Engineer: The target is a bacterial aminoglycoside phosphotransferase (APT) family kinase protein: MYTPAAEVDVPVDLVDRLVRSQHPDLAGPLTLVANGWDNVIYRLGTDLAVRLPRREVAVTLIVNEQRWMPVLAGYVEVALPVPVRAGVPGEGYPWPWTIAPWFEGTTVTEVPPSERAPLAPQLAAFMNQLHRPAPADAPPNPVRGVALPKRDQALRQRLPHLERREELLALWETLVDLPPWQGPPVWLHGDPHPGNLLVSGSGHGAHDGERAPGGGGGGPRNGERGASGGGRGVELAAVLDFGDLTSGDPATDLAAGWLVFDEKAREVFRAHVDADEVTWQRARGWALAMGSGLATFSADNPAMAAIGDHVLEQVLLG

The starting design is a 64-residue minibinder: MSNVFTIEYKGRTLRFDPDDPHNVDGWTDEEVLDGIEALELPDETKEAKREWFRLFALKKERGI

A model of the two together, with the target as the first chain:
């Protein structure tokens, strides 16, 4: 699959004019960082990013982030990608755009699963804080937060191509028709895999005794604190990429128990999350559905393929 | 090469072109609603989600 064609080119001189005309107090050096599916991204100075849609379909995502990230940041203690400034059309550029914090650091993908246990209470706290009733105008999503049976067709199309497909199908059939979520739709991240979780303290020098206690790693710079209760050495510094932000069944996000953790750390995660047993069984179903997608479609992305393989192994363990 | 993909749904072939922002502009109301449903069932590819957003916006614009 090719990166879709840009509908609007976003060269550095355009971005400089936009920043200087609308947010002159933030003007500074710009460096192209990415020209991706949806957005062009420039680093602005050392601490900021400028995110500009290159396709009209991406405008909705920028608008949703601008509207809702400030609201969600009031609910959760962990740092979120809250816009610093909202940009408007100008200088011939037709869409809204964003100045956001630049996040330094590494993601959980760089932490071996066996070393992730300190994150379990911290991610649980994030889930408890996030999963409150959402308003009726929360962003819709075609596939995340929906009733689990809506994933049945996609899962059954993937299974014939997967190892252990008979075991996975047998498991799915015990989960897909479980009682649906009966509470109000809650706010959901929608995609809580290790690549969207930023950590600090995950790297080690010669030994841990050489790190200054209380000294920060590559965590967020905008004053938001990491999750409370984190263990020494590995802390959840931020939760990123709310591109699937929506409302619905909290089981969707609780699939993180299988996406992120091994069996022992998942027991800790479950013990700290406010959810009943049926919700956890739906979460296992969501993990199976997400893992089957990652295992099927991530051939060109080894980090994501590894997440898929991990999840499918974990769902069969429990 | 082409980013075009198709979904078989209710006996029709629905054609999506991520490189053409106007691909769905001329779809009938029935095609728009069918396309939304069709994109909710299969794979969670980034392309399918973006085309779902296009159709959902069109649905809201038309009041259907």
């Amino acid at each position: 699959m090719y990166t879709p064609a840009a509908e609007v080119d976003v060269p550095v001189d355009l971005v400089d004019r936009l920043v200087r005309s609308q947010h002159p107090d933030l003007a500074g050096p710009l460096t192209l960082v990415a020209n991706g599916w949806d957005n062009v991204i420039y680093r602005l100075g050392t601490d900021l990013a400028v995110r500009l849609p290159r396709r009209e379909v991406a405008v909705t995502l920028i608008v949703n982030e601008q509207r809702w990230m400030p609201v969600l940041a009031g609910y959760v203690e962990v740092a979120l990608p809250v816009p610093v400034r909202a940009g408007v059309p100008g200088e011939g550029y037709p869409w809204p755009w964003t100045i956001a914090p630049w996040f330094e650091g590494t993601t959980v993908t760089e932490v071996p699963p066996s070393e992730r246990a300190p994150l379990a209470p911290q991610l649980a706290a994030f889930m408890n804080q996030l999963h409150r009733p959402a308003p009726a105008d929360a962003p819709p999503n075609p596939v995340r937060g929906v009733a689990l049976p809506k994933r049945d067709q996609a899962l059954r199309q993937r299974l014939p191509h997967l190892e252990r497909r008979e075991e996975l199908l047998a498991l799915w059939e015990t989960l897909v028709d479980l009682p649906p979520w009966q509470g109000p739709p809650v706010w959901l991240h929608g995609d809580p895999h290790p690549g969207n979780l930023l950590v600090s303290g995950s790297g080690h020098g010669a030994h841990d005794g050489e790190r200054a206690p209380g000294g920060g790693g590559g965590g967020p710079r905008n004053g938001e604190r990491g999750a409370s209760g984190g263990g020494r050495g590995v802390e959840l510094a931020a939760v990123l990429d709310f591109g699937d932000l929506t409302s619905g069944d909290p089981a969707t996000d609780l699939a993180a128990g299988w996406l992120v953790f091994d069996e022992k750390a998942r027991e800790v995660f479950r013990a700290h999350v406010d959810a009943d047993e049926v919700t956890w069984q739906r979460a296992r179903g969501w993990a199976l559905a997400m893992g089957s997608g990652l295992a099927t479609f991530s051939a060109d992305n080894p980090a994501m393929a590894a997440i898929g393989d991990h999840v499918l192994e974990q769902v069969l363990l429990g | 090469m082409s980013n075009v993909f198709t979904i078989e749904y209710k006996g029709r072939t629905l054609r999506f072109d991520p490189d053409d922002p106007h691909n769905v502009d001329g779809w009938t109301d029935e095609e728009v609603l069918d396309g939304i449903e069709a994109l909710e069932l299969p794979d969670e590819t980034k392309e399918a989600k973006r085309e779902w957003f296009r159709l959902f916006a069109l649905k809201k614009e038309r009041g259907i």

How does it sit?

Analyst: Its second helix lies against target W37, V57, L61 and P140 to P142, with binder K49 and R50 forming salt bridges to target D244 and D38. The preceding loop meets target R151 and R158, and the binder's N-terminus rests on the target's. All structures and binding outcomes here come from computation, not measurement.

Engineer: Each trial alters the incumbent, the best binder so far. Give a verdict on P18A: tighter, looser or the same?

Analyst: Tighter, by prediction, so the swap is kept. The loop proline only grazes target P4 and R55, whereas alanine packs against P4 and hydrogen-bonds to R55 through its backbone. Binder E47 also gains a hydrogen bond to target W37, though binder R54 loses its salt bridge to target E7. A more flexible loop may settle more easily here.

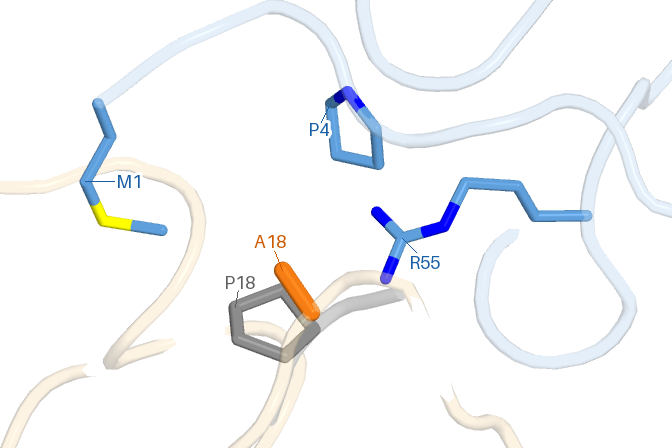
P18A is shown with the old side chain gray, the new one orange, and target M1, P4 and R55 blue. Dashes in these pictures mark polar contacts in a single prediction; the text follows the consensus of the predictions, so the two can differ.

Engineer: Weaker or stronger with K49F?

Analyst: Far weaker in the prediction. This second-helix lysine pairs with target D244, despite the like charge of target R144 nearby. With phenylalanine, the binder cannot be placed reliably. The lost salt bridge or crowding among the present neighbours could be responsible.

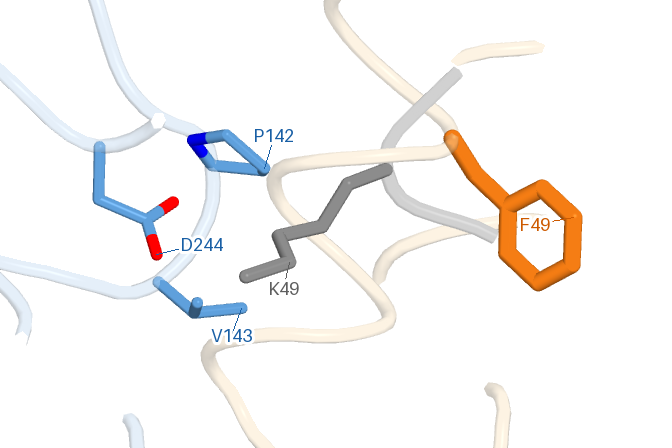
K49F is overlaid on the earlier pose, beside target P142, V143 and D244.

Engineer: Is the binder improved by E44M with R50A?

Analyst: It appears not; predicted binding worsens greatly. In the incumbent, loop residue E44 only brushes target R158, and methionine finds packing on target P142 and V143. In the second helix, alanine keeps R50's contact with target V57 but loses its salt bridge to target D38. Contacts with the target's N-terminal stretch also thin out. Neither swap can be blamed alone.

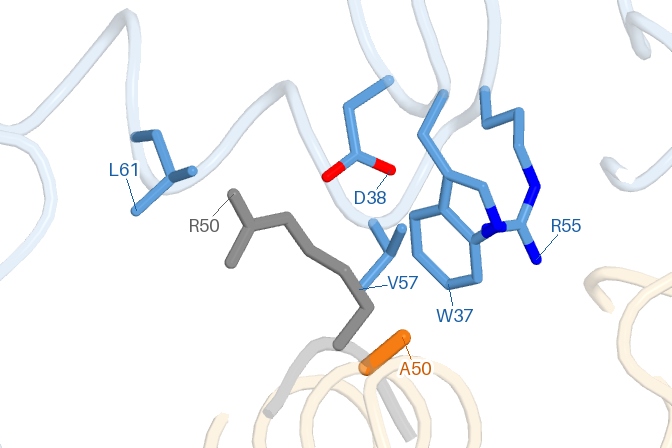
R50A is shown with target W37, D38, R55, V57 and L61.

Engineer: Were the binder to carry L41N, how would it fare?

Analyst: Likely on par with the incumbent, which stays. The first-helix leucine rests on target Q153, while asparagine skims it and its neighbours, suggesting that this packing contributes little.

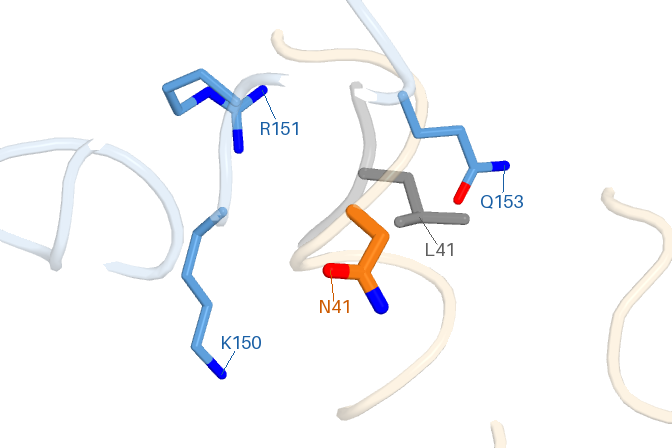
L41N is shown near target K150, R151 and Q153.

Engineer: Does L14F with K49F outperform the incumbent?

Analyst: No, it is predicted to underperform badly. Binder L14, in the second strand, has no lasting target contact, and replacing K49 again removes the partner of target D244. No dependable pose emerges, so the part played by L14F is unknown.

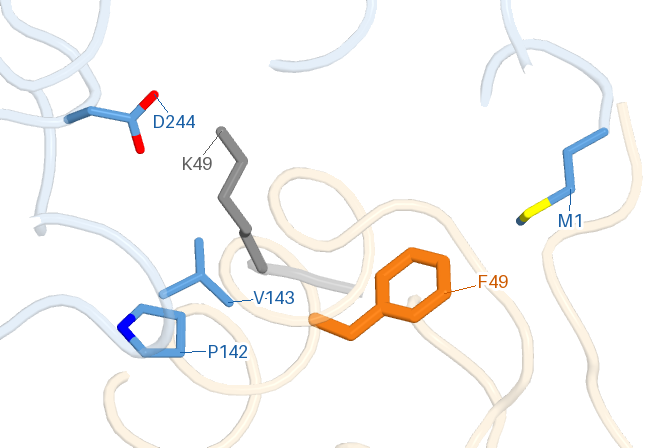
K49F in this variant is overlaid on the earlier pose, with target M1, P142, V143 and D244.

Engineer: What is the verdict on P42L, D43S and E44D together?

Analyst: Tighter, as computed, and all three carry forward. At the first helix's end, leucine reaches target Q153, where proline had no stable contact. Loop residues 43 and 44 previously made only glancing contacts. Now S43's backbone hydrogen-bonds to target R151, while D44 touches target V143 and forms salt bridges with R151 and R158. A well-placed carboxylate plausibly suits this arginine patch, but the trial isolates no single swap.

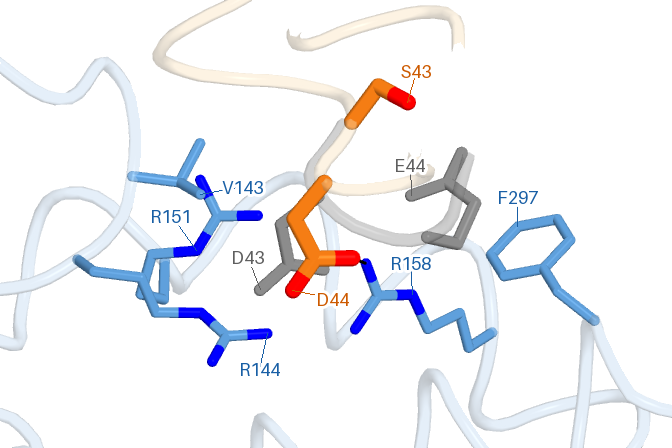
E44D and D43S are shown with target V143, R144, R151, R158 and F297.

Engineer: Weaker or stronger with L41F and D44P?

Analyst: Much weaker, the prediction says, with no trustworthy pose. In the incumbent, L41 shares a backbone hydrogen bond with target A154, and D44 bridges the two target arginines. Proline removes that charge and constrains the loop, while phenylalanine adds bulk. Either could disrupt the fit.

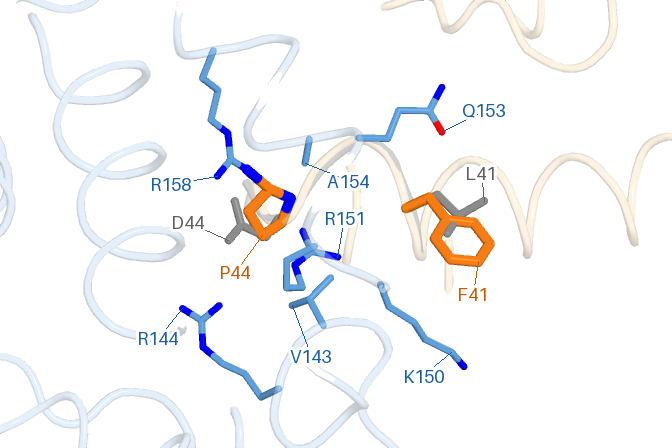
D44P and L41F are shown with target residues including R151, A154 and R158.

Engineer: Does N3L improve the binder?

Analyst: It appears not; predicted binding hardly changes. Near the binder's N-terminus, asparagine contacts target M1 and Y2 and hydrogen-bonds to Y2's backbone. Leucine lies against target T3 and P4 instead, perhaps an even trade. The incumbent stays.

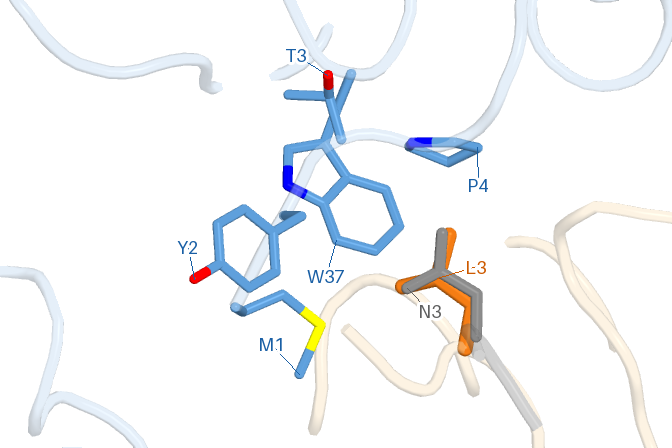
N3L is shown with target M1, Y2, T3, P4 and W37.

Engineer: How would the binder fare with K49F and F53L?

Analyst: Likely better, and this becomes the incumbent. F49 gives up the salt bridge to target D244 and packs against target L61 and P142. One helical turn along, residue 53 shifts from target T60 and L61 to V57 and L61. Since K49F alone fares so poorly, the smaller leucine may make room for the ring, although the swaps at 42 to 44 have also arrived since then.

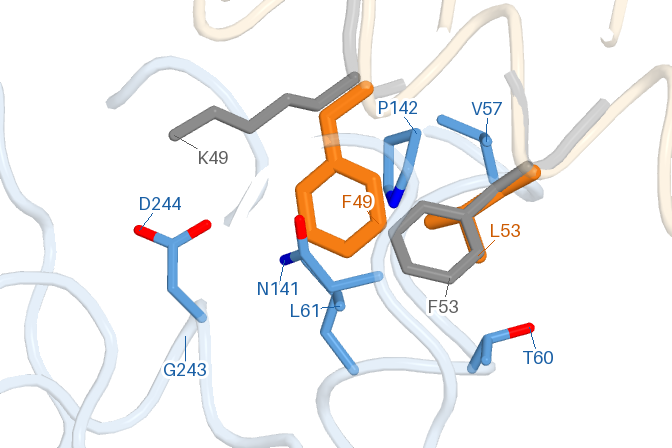
K49F and F53L are shown with target residues including V57, L61, P142 and D244.

Engineer: Does a variant with A18S, S43Y and F49L outperform that?

Analyst: No, it is expected to underperform. Serine keeps alanine's contact with target P4, but tyrosine loses the backbone hydrogen bond to target R151, and leucine holds target P142 without reaching L61. That shorter reach may matter, though the effects cannot be separated.

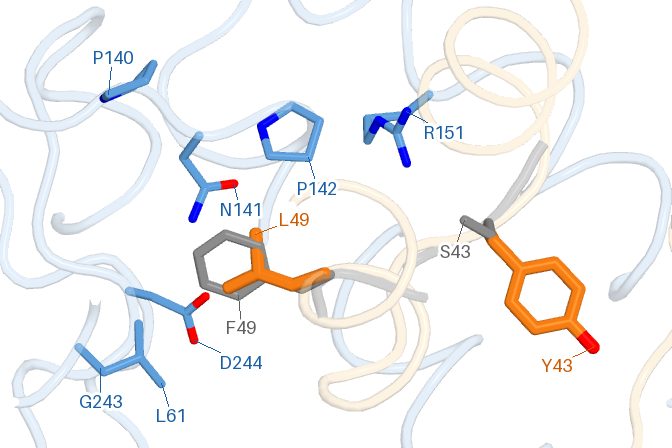
F49L and S43Y are shown with target residues including L61, P142 and R151.

Engineer: Tighter, looser or the same with K46R and F56I?

Analyst: About the same in the prediction, so neither second-helix swap is kept. Arginine lies against target W37 as lysine does, probably using its similarly long side chain. Isoleucine drops phenylalanine's contact with target P140 at no evident net cost.

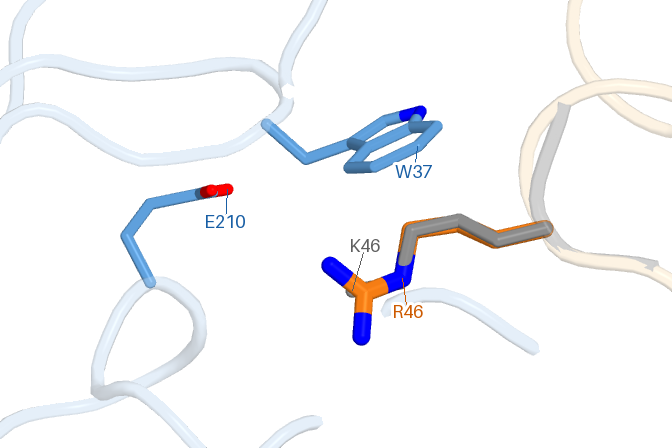
K46R is shown with target W37 and E210.

Engineer: Weaker or stronger with S2K, S43I and E47D?

Analyst: Far weaker, as modelled. Near the N-terminus, lysine firms up a faint contact with target Y2, but isoleucine loses the backbone bond to target R151. In the second helix, aspartate still touches target M1 and W37, yet lacks glutamate's hydrogen bond to W37 and salt bridge to target R55. It may be too short, though it is not tested alone.

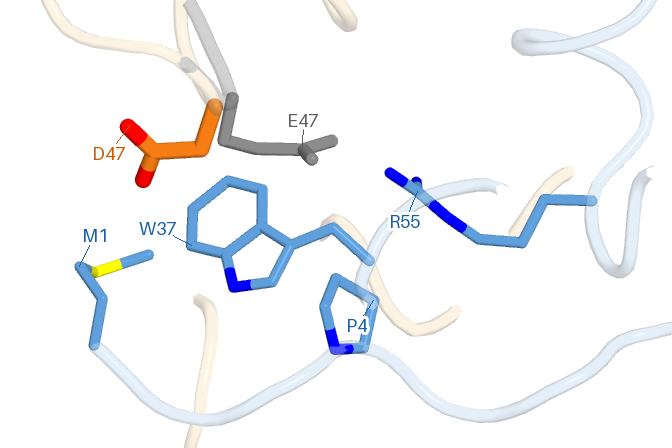
E47D is shown with target M1, P4, W37 and R55.

Engineer: Is the binder improved by A18P?

Analyst: It appears not; computed binding is about level, and alanine stays. The restored proline keeps the contact with target P4 and adds target M1. Alanine's earlier advantage therefore seems to depend on context, and the contacts do not say why.

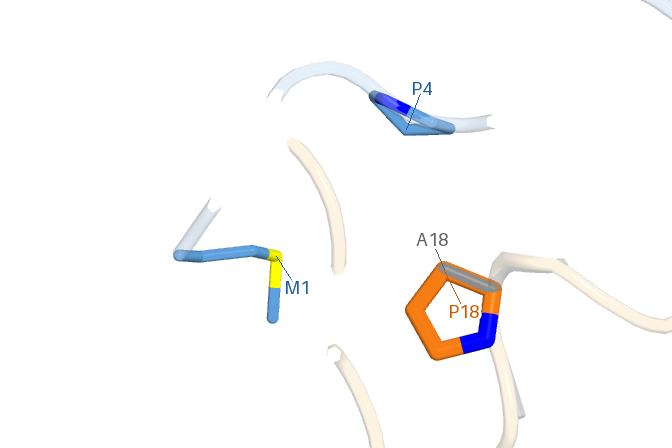
A18P is shown beside target M1 and P4.

Engineer: Were it to carry D19W and T45Y, how would it fare?

Analyst: Likely worse than the incumbent. Both are loop positions. Tryptophan moves a hydrogen bond from the backbone of target A5 to that of T3 and covers P4 and A5. Tyrosine meets target F297 just as threonine does. These contacts leave the decline unexplained.

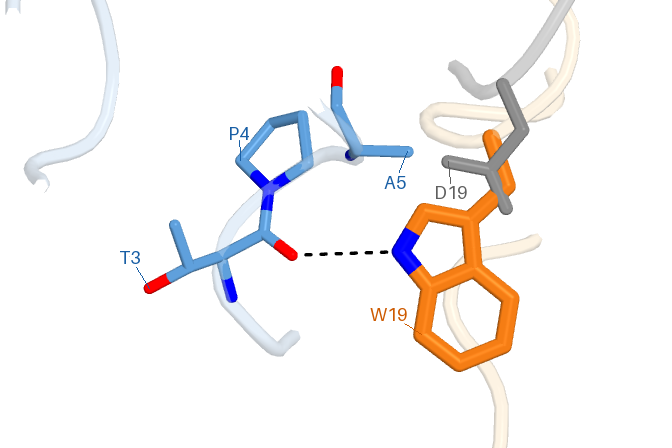
D19W is shown with target T3, P4 and A5.

Engineer: Does S43L outperform the incumbent?

Analyst: No, they are predicted to perform alike, and serine stays. Leucine loses the backbone bond to target R151 and only skims the surrounding surface. That bond thus looks dispensable, which casts suspicion on the swaps accompanying S43Y and S43I without clearing those two.

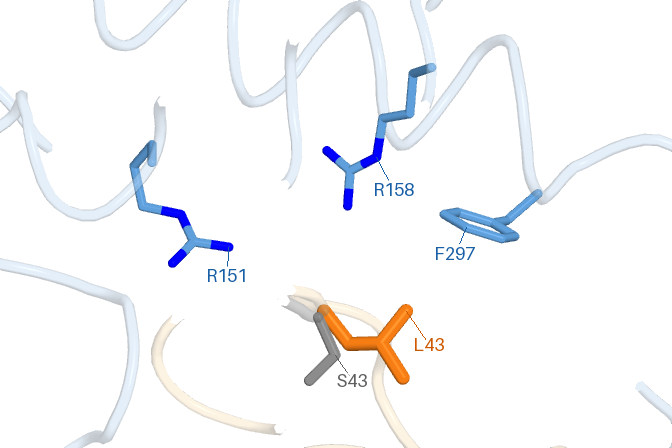
S43L is shown with target R151, R158 and F297.

Engineer: Your verdict on M1Q, K46E and R50G?

Analyst: Looser, by prediction. The terminal methionine has no stable contact, and glutamine merely grazes target Y2. Glutamate loses most of the packing on target W37, while glycine forfeits the salt bridge to target D38 and may destabilize the helix. Binder E47 also loses its polar links to target W37 and R55, so several causes are possible.

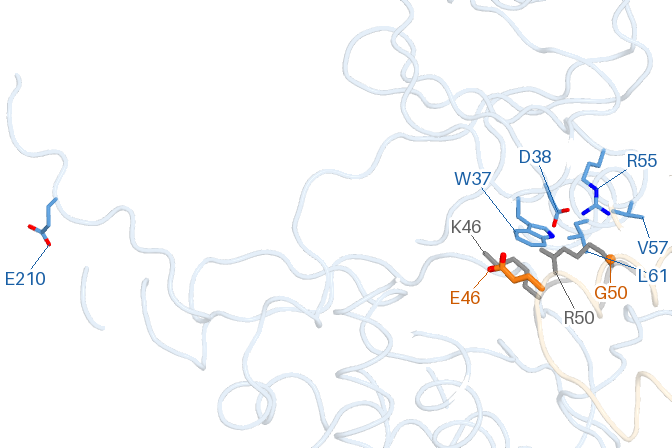
R50G and K46E are shown with target residues including W37, D38, R55 and V57.

Engineer: Which design comes out best overall?

Analyst: The one carrying P18A, P42L, D43S, E44D, K49F and F53L, which has a confidently modelled interface and is predicted to bind far better than the start: MSNVFTIEYKGRTLRFDADDPHNVDGWTDEEVLDGIEALELLSDTKEAFREWLRLFALKKERGI

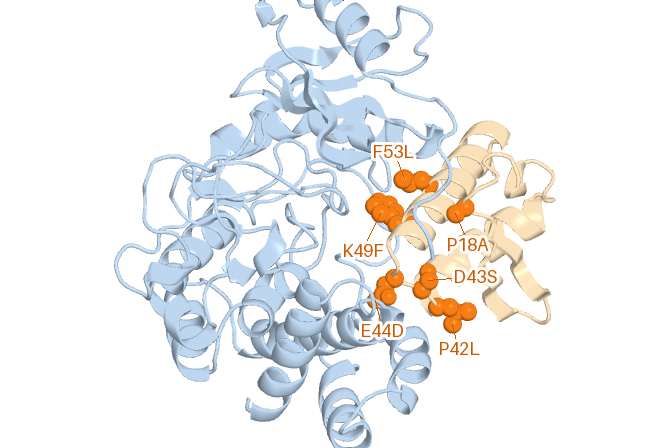
The final complex shows the target in pale blue, the binder in pale orange and the changed side chains as orange spheres.

Engineer: What does this target want from a binder?

Analyst: The predictions favor a helix that sets hydrophobic side chains against target V57, L61 and P142, with phenylalanine at binder position 49 paired with the smaller leucine at 53. Around that patch they favor matched charges: aspartate at 44 for target R151 and R158, glutamate at 47 for target R55 and nearby W37, and arginine at 50 for target D38. Lysine or arginine at 46 suits target W37. Most of these preferences are inferred from grouped swaps.

Binder positions 3, 18, 41 and 43 each tolerate some change. The predictions disfavor phenylalanine at both 49 and 53, large aromatics at 19 and 45 together, and combinations that strip the charge from 44 or 50 or shorten the acid at 47.